# Nanobody substitutions against a Planctomycetota PrcB C-terminal domain-containing protein

Target sequence: MLVGAVAIVGCQLDKPGPTTLPADAEELPILWQTSGTYSRLTKAVRLVIRDAGTLAQVPLCEVPVNFETEMVLLAGLGPTPRSDCGIIIQQAWKKNGRIWVLERQVYPGSQMSSGLRPASPWTVVVVPRSDLDVEGYSSSPPRGLLLPGSPPH

Starting nanobody, numbered sequentially like the target: QVQLVETGGGLVQAGGSLRLSCAASGNISGINEMGWFRQAPGKQRELVAAITRGGSTDYADSVKGRFTISRDNTKGSVYLQMNSLKPEDTAVYYCAALVSEGEFNTPVYWGRGTQVTVSS

Predicted structure:
């Protein structure tokens, strides 16, 4: 019997993914990372971004990236009912000719800036460039990804 | 954008002390809060300590009385003095900065982390 183990329901990642780094995997270093609670993202999204034109279509933040040697991984949960729910990319690695991404939830509100109100959480990382497919990540933003009008100020 | 660099991690015996430092660069004028998170293997990243621009602090219950956070607003630096270290404090420690870049644009920037290992 599990005693005292209670999962907090209501702040879950929107899709399953890897939970641990395999021992024989080639880790990709995360060179830079930011995250945010609010955005104009209208839906869950996972993007691998390899050029400035694509990055400009999803203006969540300024990203210090050199696309000659680096690329961007972007993950967004889309609208959520809770602002104490966030996402980070904890690790990425190469294995079996693909890149795998370990995503984790995080509570940015525990940093005294959020409450229990609607959000659209996101994270952006810079990693070394690779042409390998990134499992669960697309190279093209979907249509209707951003709300029209003013950016989230 | 903001970049954060942590220093001061390492291997230390239980009962020992370490001081972590974090330097911010980039557009640091908008930094509202800074803090430290930690992540042990297989666990979620958890808050350790946070400090506002005005000096108000918050600590995880597990570190109260042992850890002290401090901040230099002019340099954009934050520090974590860790005393009476225990093996359960072993983790990668991440510096974090909450930045106001607009009314609803308050991203958190993360450092790459520094390993702290406490041996028994």
């Amino acid at each position: 019997m599990l005693v005292g183990a209670v999962a907090i329901v209501g702040c879950q990642l929107d899709k399953p993914g890897p939970t641990t780094l395999p021992a024989d995997a080639e880790e990709l270093p995360i060179l830079w990372q930011t995250s945010g609670t609010y955005s104009r993202l209208t839906k869950a999204v996972r993007l691998v971004i390899r050029d400035a034109g694509t990055l400009a279509q999803v203006p969540l933040c300024e990203v210090p990236v050199n696309f000659e040697t680096e690329m961007v991984l972007l993950a967004g949960l889309g609208p959520t009912p809770r602002s104490d729910c966030g996402i980070i990319i904890q690790q990425a690695w190469k294995k079996n000719g693909r890149i795998w991404v370990l995503e984790r939830q995080v509570y940015p509100g525990s940093q005294m800036s959020s409450g229990l109100r609607p959000a659209s959480p996101w994270t952006v990382v810079v990693v070394p460039r690779s042409d390998l497919d990134v499992e669960g990540y697309s190279s093209s933003p979907p249509r209707g990804l951003l709300l029209p009008g003013s950016p989230p100020h | 954008q903001v970049q954060l660099v942590e220093t001061g991690g390492g291997l230390v015996q239980a009962g020992g002390s370490l001081r972590l430092s974090c330097a911010a660069s980039g557009n640091i004028s908008g930094i509202n809060e800074m803090g430290w998170f930690r992540q042990a293997p297989g666990k979620q990243r958890e808050l350790v300590a946070a400090i506002t621009r005005g000096g108000s602090t918050d600590y995880a219950d597990s570190v109260k009385g042992r850890f002290t956070i401090s901040r230099d607003n002019t340099k954009g630096s934050v520090y974590l003095q860790m005393n009476s270290l225990k093996p359960e404090d072993t983790a990668v420690y991440y510096c974090a900065a909450l930045v106001s870049e607009g009314e609803f644009n308050t991203p958190v920037y993360w450092g790459r982390g520094t390993q702290v290992t406490v041996s028994s």

All structures and binding effects below, however plausible, are computed rather than measured.

## 1. CDR3 positions 104, 105 and 109

The candidate with Phe104Asp, Asn105Tyr and Tyr109Lys is predicted to be a greatly impaired binder. It has no reliable pose. In the parent, here the starting design, Phe104 and Asn105 graze target Tyr38 and Leu60, while Tyr109 rests against target Trp32 and Thr34. Replacing that ring with a charge may contribute.

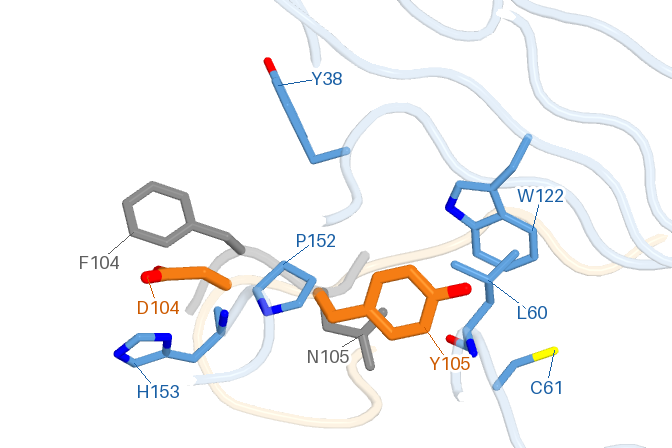
Asn105Tyr and Phe104Asp overlaid on the parent's pose near target Tyr38, Leu60 and Trp122, with old side chains gray, new ones orange and target residues blue. Throughout, dashed lines are the polar contacts of just the one model drawn; a bond that most other predictions lack is treated as absent in the text.

## 2. CDR1 and CDR3 positions 33, 98 and 105

Glu33Thr, Leu98Tyr and Asn105Ser loosen the predicted hold on the target. The pose becomes uncertain. Threonine may be too short to reproduce Glu33's packing against target Gln111 and Met112, but its effect is not isolated.

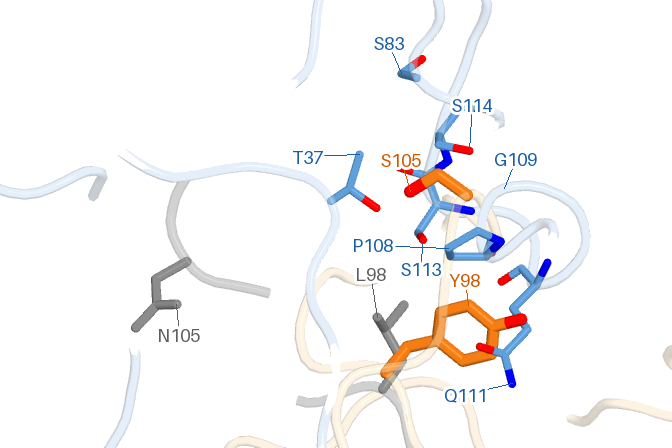
Asn105Ser and Leu98Tyr overlaid on the parent's pose near target Pro108, Gln111 and Ser114.

## 3. CDR3 position 104

Phe104Tyr leaves predicted affinity essentially unchanged. The ring trades a marginal contact with target Tyr38 for packing against target Pro151 and His153, apparently without benefit. The parent is retained.

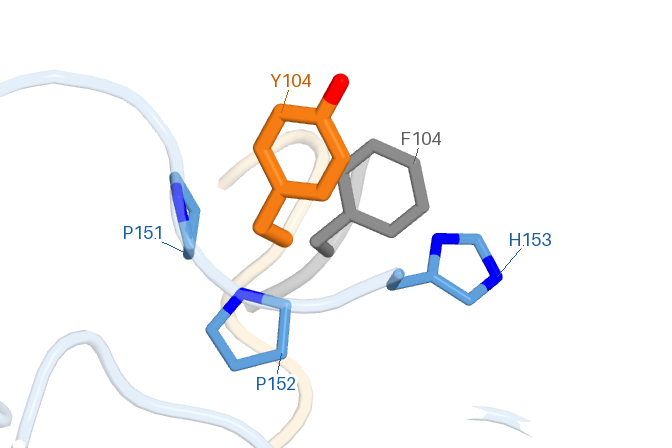
Phe104Tyr beside target Pro151, Pro152 and His153.

## 4. CDR3 position 96

According to the model, Ala96Arg sharply decreases binding. Ala96 has no persistent target contact to lose, yet no dependable pose emerges. A long, charged side chain probably fits poorly at the base of the loop.

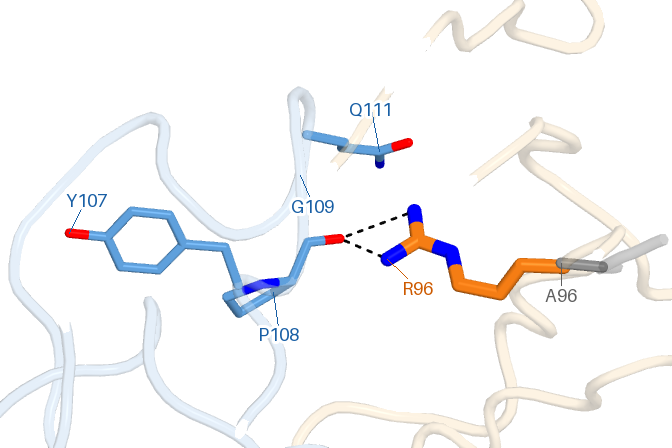
Ala96Arg near target Tyr107, Pro108 and Gln111.

## 5. CDR3 positions 98, 107 and 109

Leu98Tyr, Pro107Ile and Tyr109Leu are together predicted to be neutral for binding. Tyr98 gains a hydrogen bond to the backbone of target Pro108, and Ile107 keeps proline's packing on target Trp122. However, Leu109 only skims target Trp32 through Thr34, and binder Gln1 loses its contact with Trp32. Gains and losses may cancel, and the parent stays.

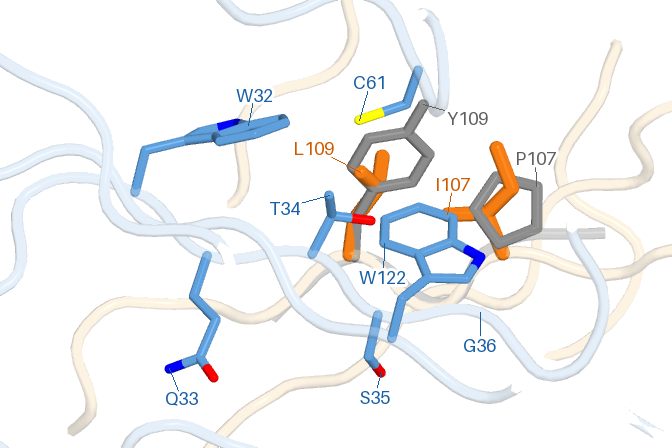
Pro107Ile and Tyr109Leu beside target Trp32, Thr34 and Trp122.

## 6. CDR3 positions 103, 107 and 108

The candidate with Glu103Phe, Pro107Asp and Val108Pro is modelled as a far poorer binder. Its placement is unresolved. The parent's Val108 backbone hydrogen-bonds to target Thr34 and Ser35, and proline, lacking an amide hydrogen, could disrupt this strand pairing. Asp107 would also bring a charge to target Trp122.

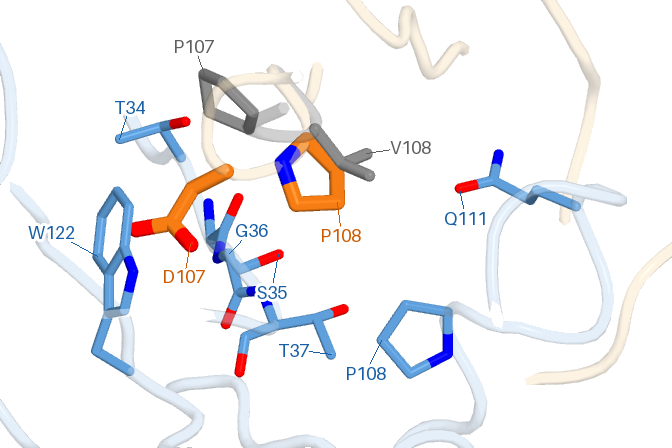
Val108Pro and Pro107Asp overlaid on the parent's pose near target Thr34, Ser35 and Trp122.

## 7. CDR1 and CDR3 positions 33, 98 and 104

Glu33Asn, Leu98Met and Phe104Tyr make the predicted hold much tighter. Where Glu33 packed on target Gln111 and Met112, the neutral Asn33 hydrogen-bonds to the Gln111 backbone. Flexible Met98 lies against target Met112 and Ser113, whereas leucine had no lasting contact. Tyr104 only brushes target Tyr38 and was neutral alone, suggesting that the gain comes from position 33, 98 or both. This candidate becomes the parent.

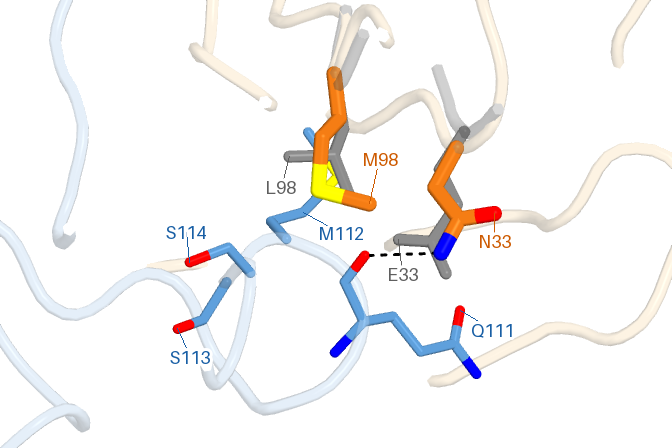
Leu98Met and Glu33Asn beside target Gln111, Met112 and Ser113.

## 8. CDR2 and CDR3 positions 51, 105 and 109

Ile51Ser, Asn105Asp and Tyr109Asp greatly lower predicted affinity. No trustworthy pose remains. Asn105 in this parent hydrogen-bonds to the backbone of target Leu60, and aspartate's side chain cannot act as a donor. Asp109 also removes the ring from target Trp32, while Ser51 may weaken the nanobody's core.

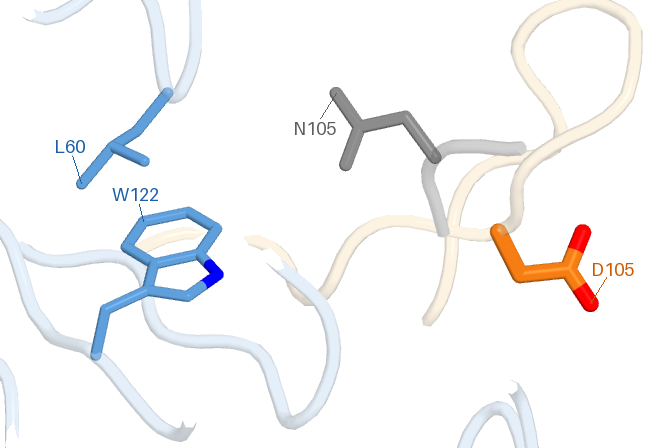
Asn105Asp overlaid on the parent's pose near target Leu60 and Trp122.

## 9. CDR2 position 50

In the model, Ala50Ser strongly decreases binding. The nanobody adopts a different pose, in which Ser50 has no stable target contact, whereas Ala50 packed against target Gln111 and Met112. The contacts do not explain why one added hydroxyl shifts this parent.

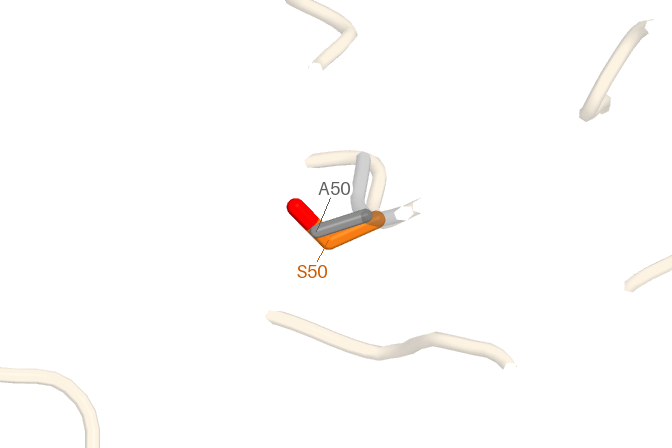
Ala50Ser with the parent overlaid on the new pose, where no target residue is close enough to draw.

## 10. CDR1 and CDR3 positions 35, 98 and 109

Gly35Val, Met98Ile and Tyr109Thr are predicted to be highly destabilizing for binding. The model cannot settle on a pose. Gly35 and Met98 both adjoin target Met112, where branched side chains may fit badly, and threonine offers target Trp32 less surface than tyrosine.

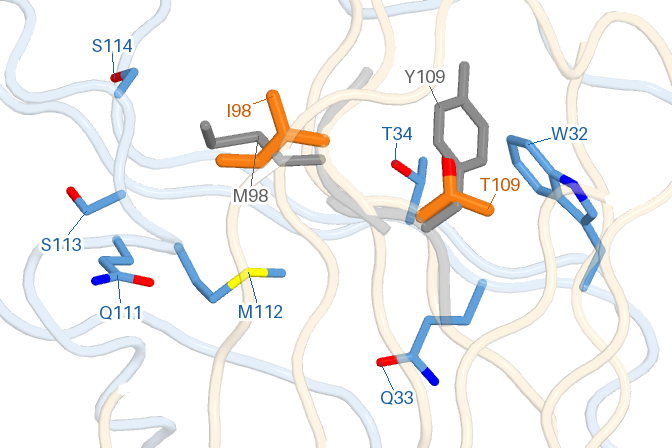
Met98Ile and Tyr109Thr overlaid on the parent's pose near target Trp32, Thr34 and Met112.

## 11. CDR3 position 108

The Val108Ile candidate is predicted to be an improved binder. Its backbone keeps the hydrogen bonds to target Thr34 and Ser35, while the longer side chain now reaches target Pro108 and Met112. This added nonpolar packing probably explains the gain, and the substitution is carried forward.

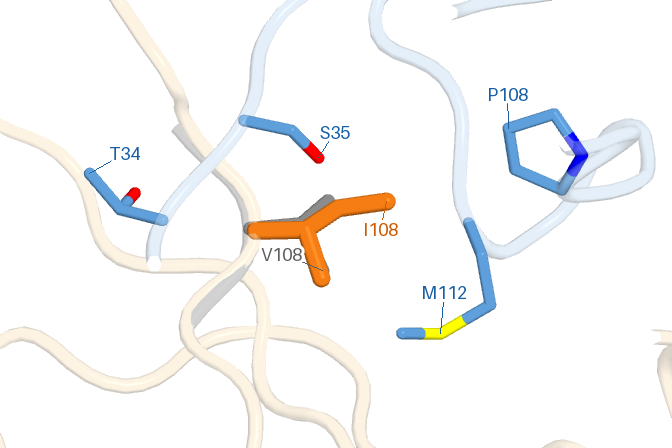
Val108Ile among target Thr34, Ser35, Pro108 and Met112.

## 12. CDR2 and CDR3 positions 50, 96 and 109

Ala50Pro, Ala96Lys and Tyr109Phe leave the predicted hold much looser. The pose is unreliable. Both alanines lie by target Met112, where proline could distort the binder's strand and lysine adds bulk and charge, as arginine did. Phe109 keeps the ring but cannot be judged separately.

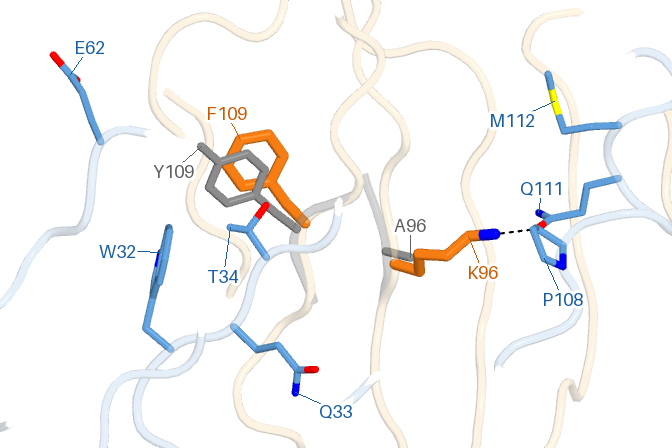
Tyr109Phe and Ala96Lys near target Trp32, Thr34 and Met112.

## 13. CDR3 position 106

Thr106Val lowers predicted affinity substantially. No convincing pose is found, although Thr106 makes only light contact with target Ser114. Since valine is similar in shape, the hydroxyl may support the loop's conformation or solvation, but the contacts do not establish this.

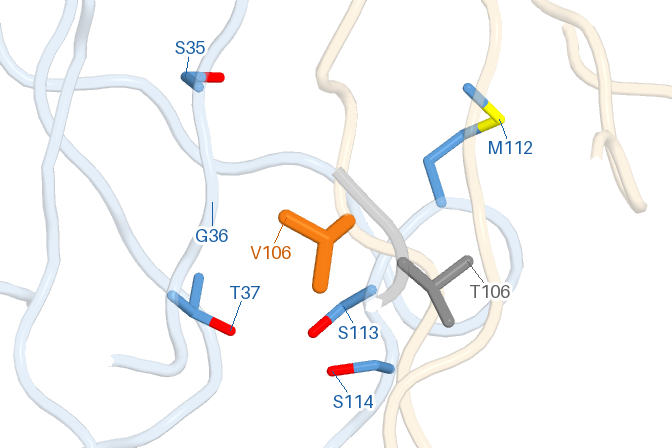
Thr106Val overlaid on the parent's pose near target Ser35, Thr37 and Ser114.

## 14. CDR1, CDR2 and CDR3 positions 33, 50 and 109

According to the model, Asn33Gln, Ala50Leu and Tyr109Lys greatly decrease binding. The binding mode is uncertain. The longer Gln33 may miss the hydrogen bond to target Gln111, Leu50 may crowd target Met112, and Lys109 gives up aromatic packing on target Trp32.

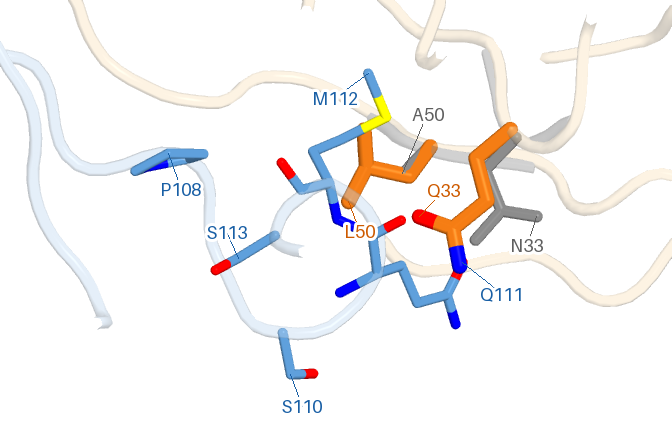
Asn33Gln and Ala50Leu overlaid on the parent's pose near target Gln111 and Met112.

## 15. CDR2 and CDR3 positions 56, 57 and 104

Ser56Pro, Thr57Ser and Tyr104Phe are computed to be roughly neutral. Positions 56 and 57 remain at the fringe of target Gln111, and either ring at 104 packs on target Tyr38, so the tyrosine hydroxyl seems dispensable here. The parent is kept.

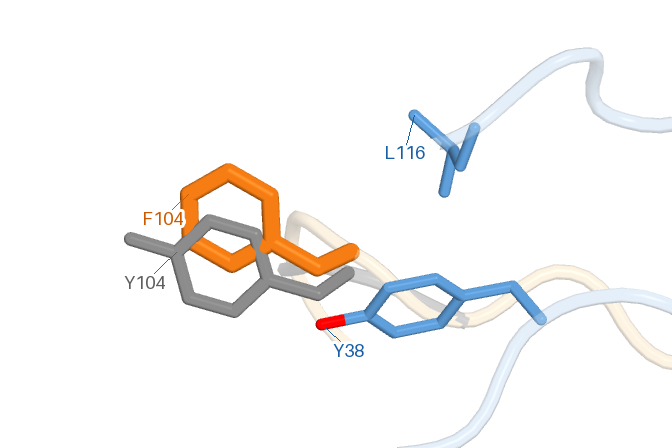
Tyr104Phe beside target Tyr38 and Leu116.

## 16. CDR2 and CDR3 positions 50, 58 and 97

The candidate with Ala50Asn, Asp58Tyr and Ala97Tyr is predicted to be severely impaired. Tyr58 gains packing on target Gln111, but Asn50 only grazes target Met112 and Tyr97 loses alanine's light contact with it. Binder Gln1, Met98 and Tyr104 also lose packing on target Pro64, Ser113 and Tyr38, respectively, suggesting that the added bulk unsettles the wider interface.

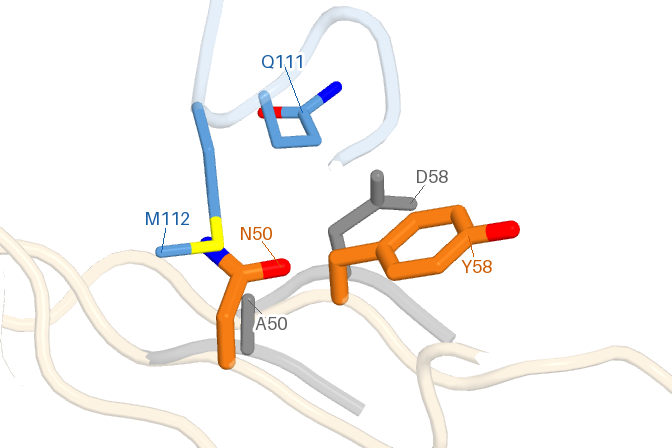
Ala50Asn and Asp58Tyr beside target Gln111 and Met112.

## 17. CDR2 and CDR3 positions 50, 103 and 105

Ala50Ser, Glu103Ile and Asn105Gly tighten the predicted hold. Ser50 keeps alanine's packing on target Met112 and adds a hydrogen bond to target Gln111, which binder Thr52 and Ser56 now also engage. Ile103 brushes target Tyr38, while Gly105 gives up the hydrogen bond to target Leu60 and skims target Leu116. Binder Tyr104 shifts from Tyr38 to target Pro59 through Glu62, perhaps helped by glycine's flexibility.

Ala50Ser alone was strongly unfavorable in an earlier parent, so its effect appears to depend on the surrounding sequence. All three substitutions are carried forward.

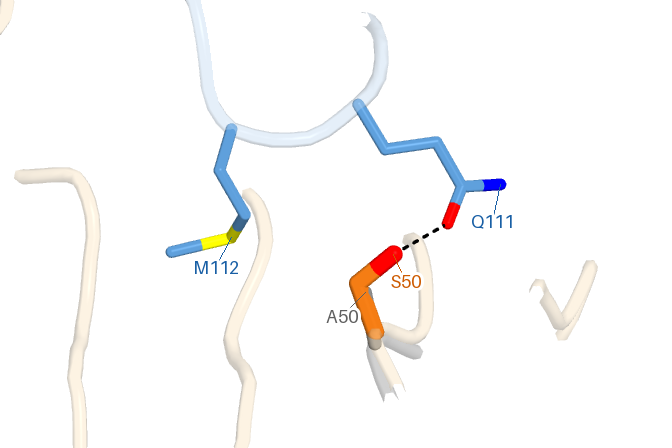
Ala50Ser beside target Gln111 and Met112.

## 18. CDR2 and CDR3 positions 56, 103 and 104

Ser56Leu, Ile103Thr and Tyr104Trp sharply lower predicted affinity. The pose is no longer well defined. Tryptophan may be too large for Tyr104's site along target Pro59 through Glu62, and Leu56 may disturb the binder's backbone hydrogen bond to target Gln111. Neither effect is isolated.

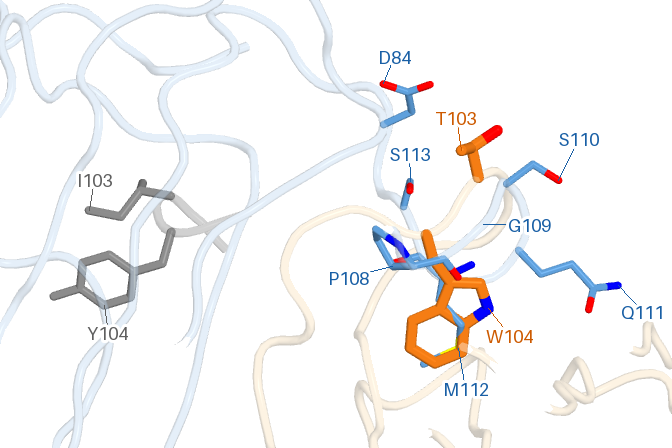
Tyr104Trp and Ile103Thr overlaid on the parent's pose near target Pro108, Gln111 and Met112.

## Final design

Candidate 17 is the best overall, with a confidently modelled interface and far better predicted binding than the start. It carries Glu33Asn, Ala50Ser, Leu98Met, Glu103Ile, Phe104Tyr, Asn105Gly and Val108Ile.

Final sequence: QVQLVETGGGLVQAGGSLRLSCAASGNISGINNMGWFRQAPGKQRELVASITRGGSTDYADSVKGRFTISRDNTKGSVYLQMNSLKPEDTAVYYCAAMVSEGIYGTPIYWGRGTQVTVSS

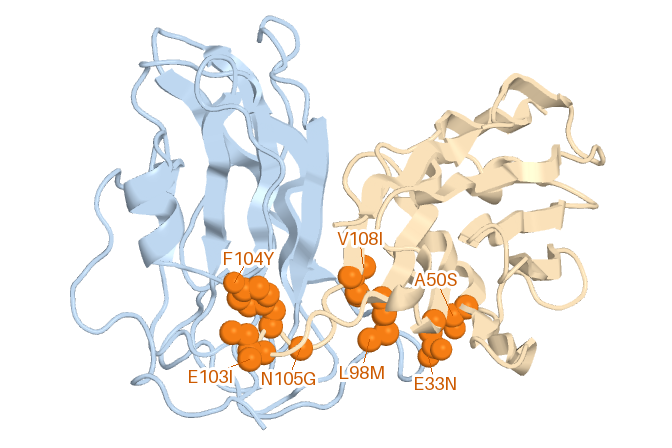
The final complex, with the target pale blue, the binder pale orange and side chains that differ from the start as orange spheres.

## What the predictions favor

The predictions favor a binder whose backbone at Ile108 and Trp110 pairs with the target strand spanning Gln33 to Ser35. Nonpolar side chains flank this pairing, with Pro107 on target Trp122 and Tyr109 on target Trp32. In the framework, Val2 and Gln39 hydrogen-bond to target Trp32 and Gln90, and Arg45 packs on target Ile88.

The target loop around Gln111 and Met112 suits compact polar partners for Gln111, namely Asn33 and, in the right context, Ser50. Binder Phe37, Met98 and Ile108 provide nonpolar packing around Met112, and only Ile108 has an individually isolated predicted benefit. Position 104 suits tyrosine, with phenylalanine comparable in earlier parents.

The clearest substitutions to avoid are arginine at binder position 96 and valine in place of Thr106. Proline at 108, charges at 107 or 109, anything larger than serine at 50 and tryptophan at 104 also appear unfavorable, although each was tested only in combination.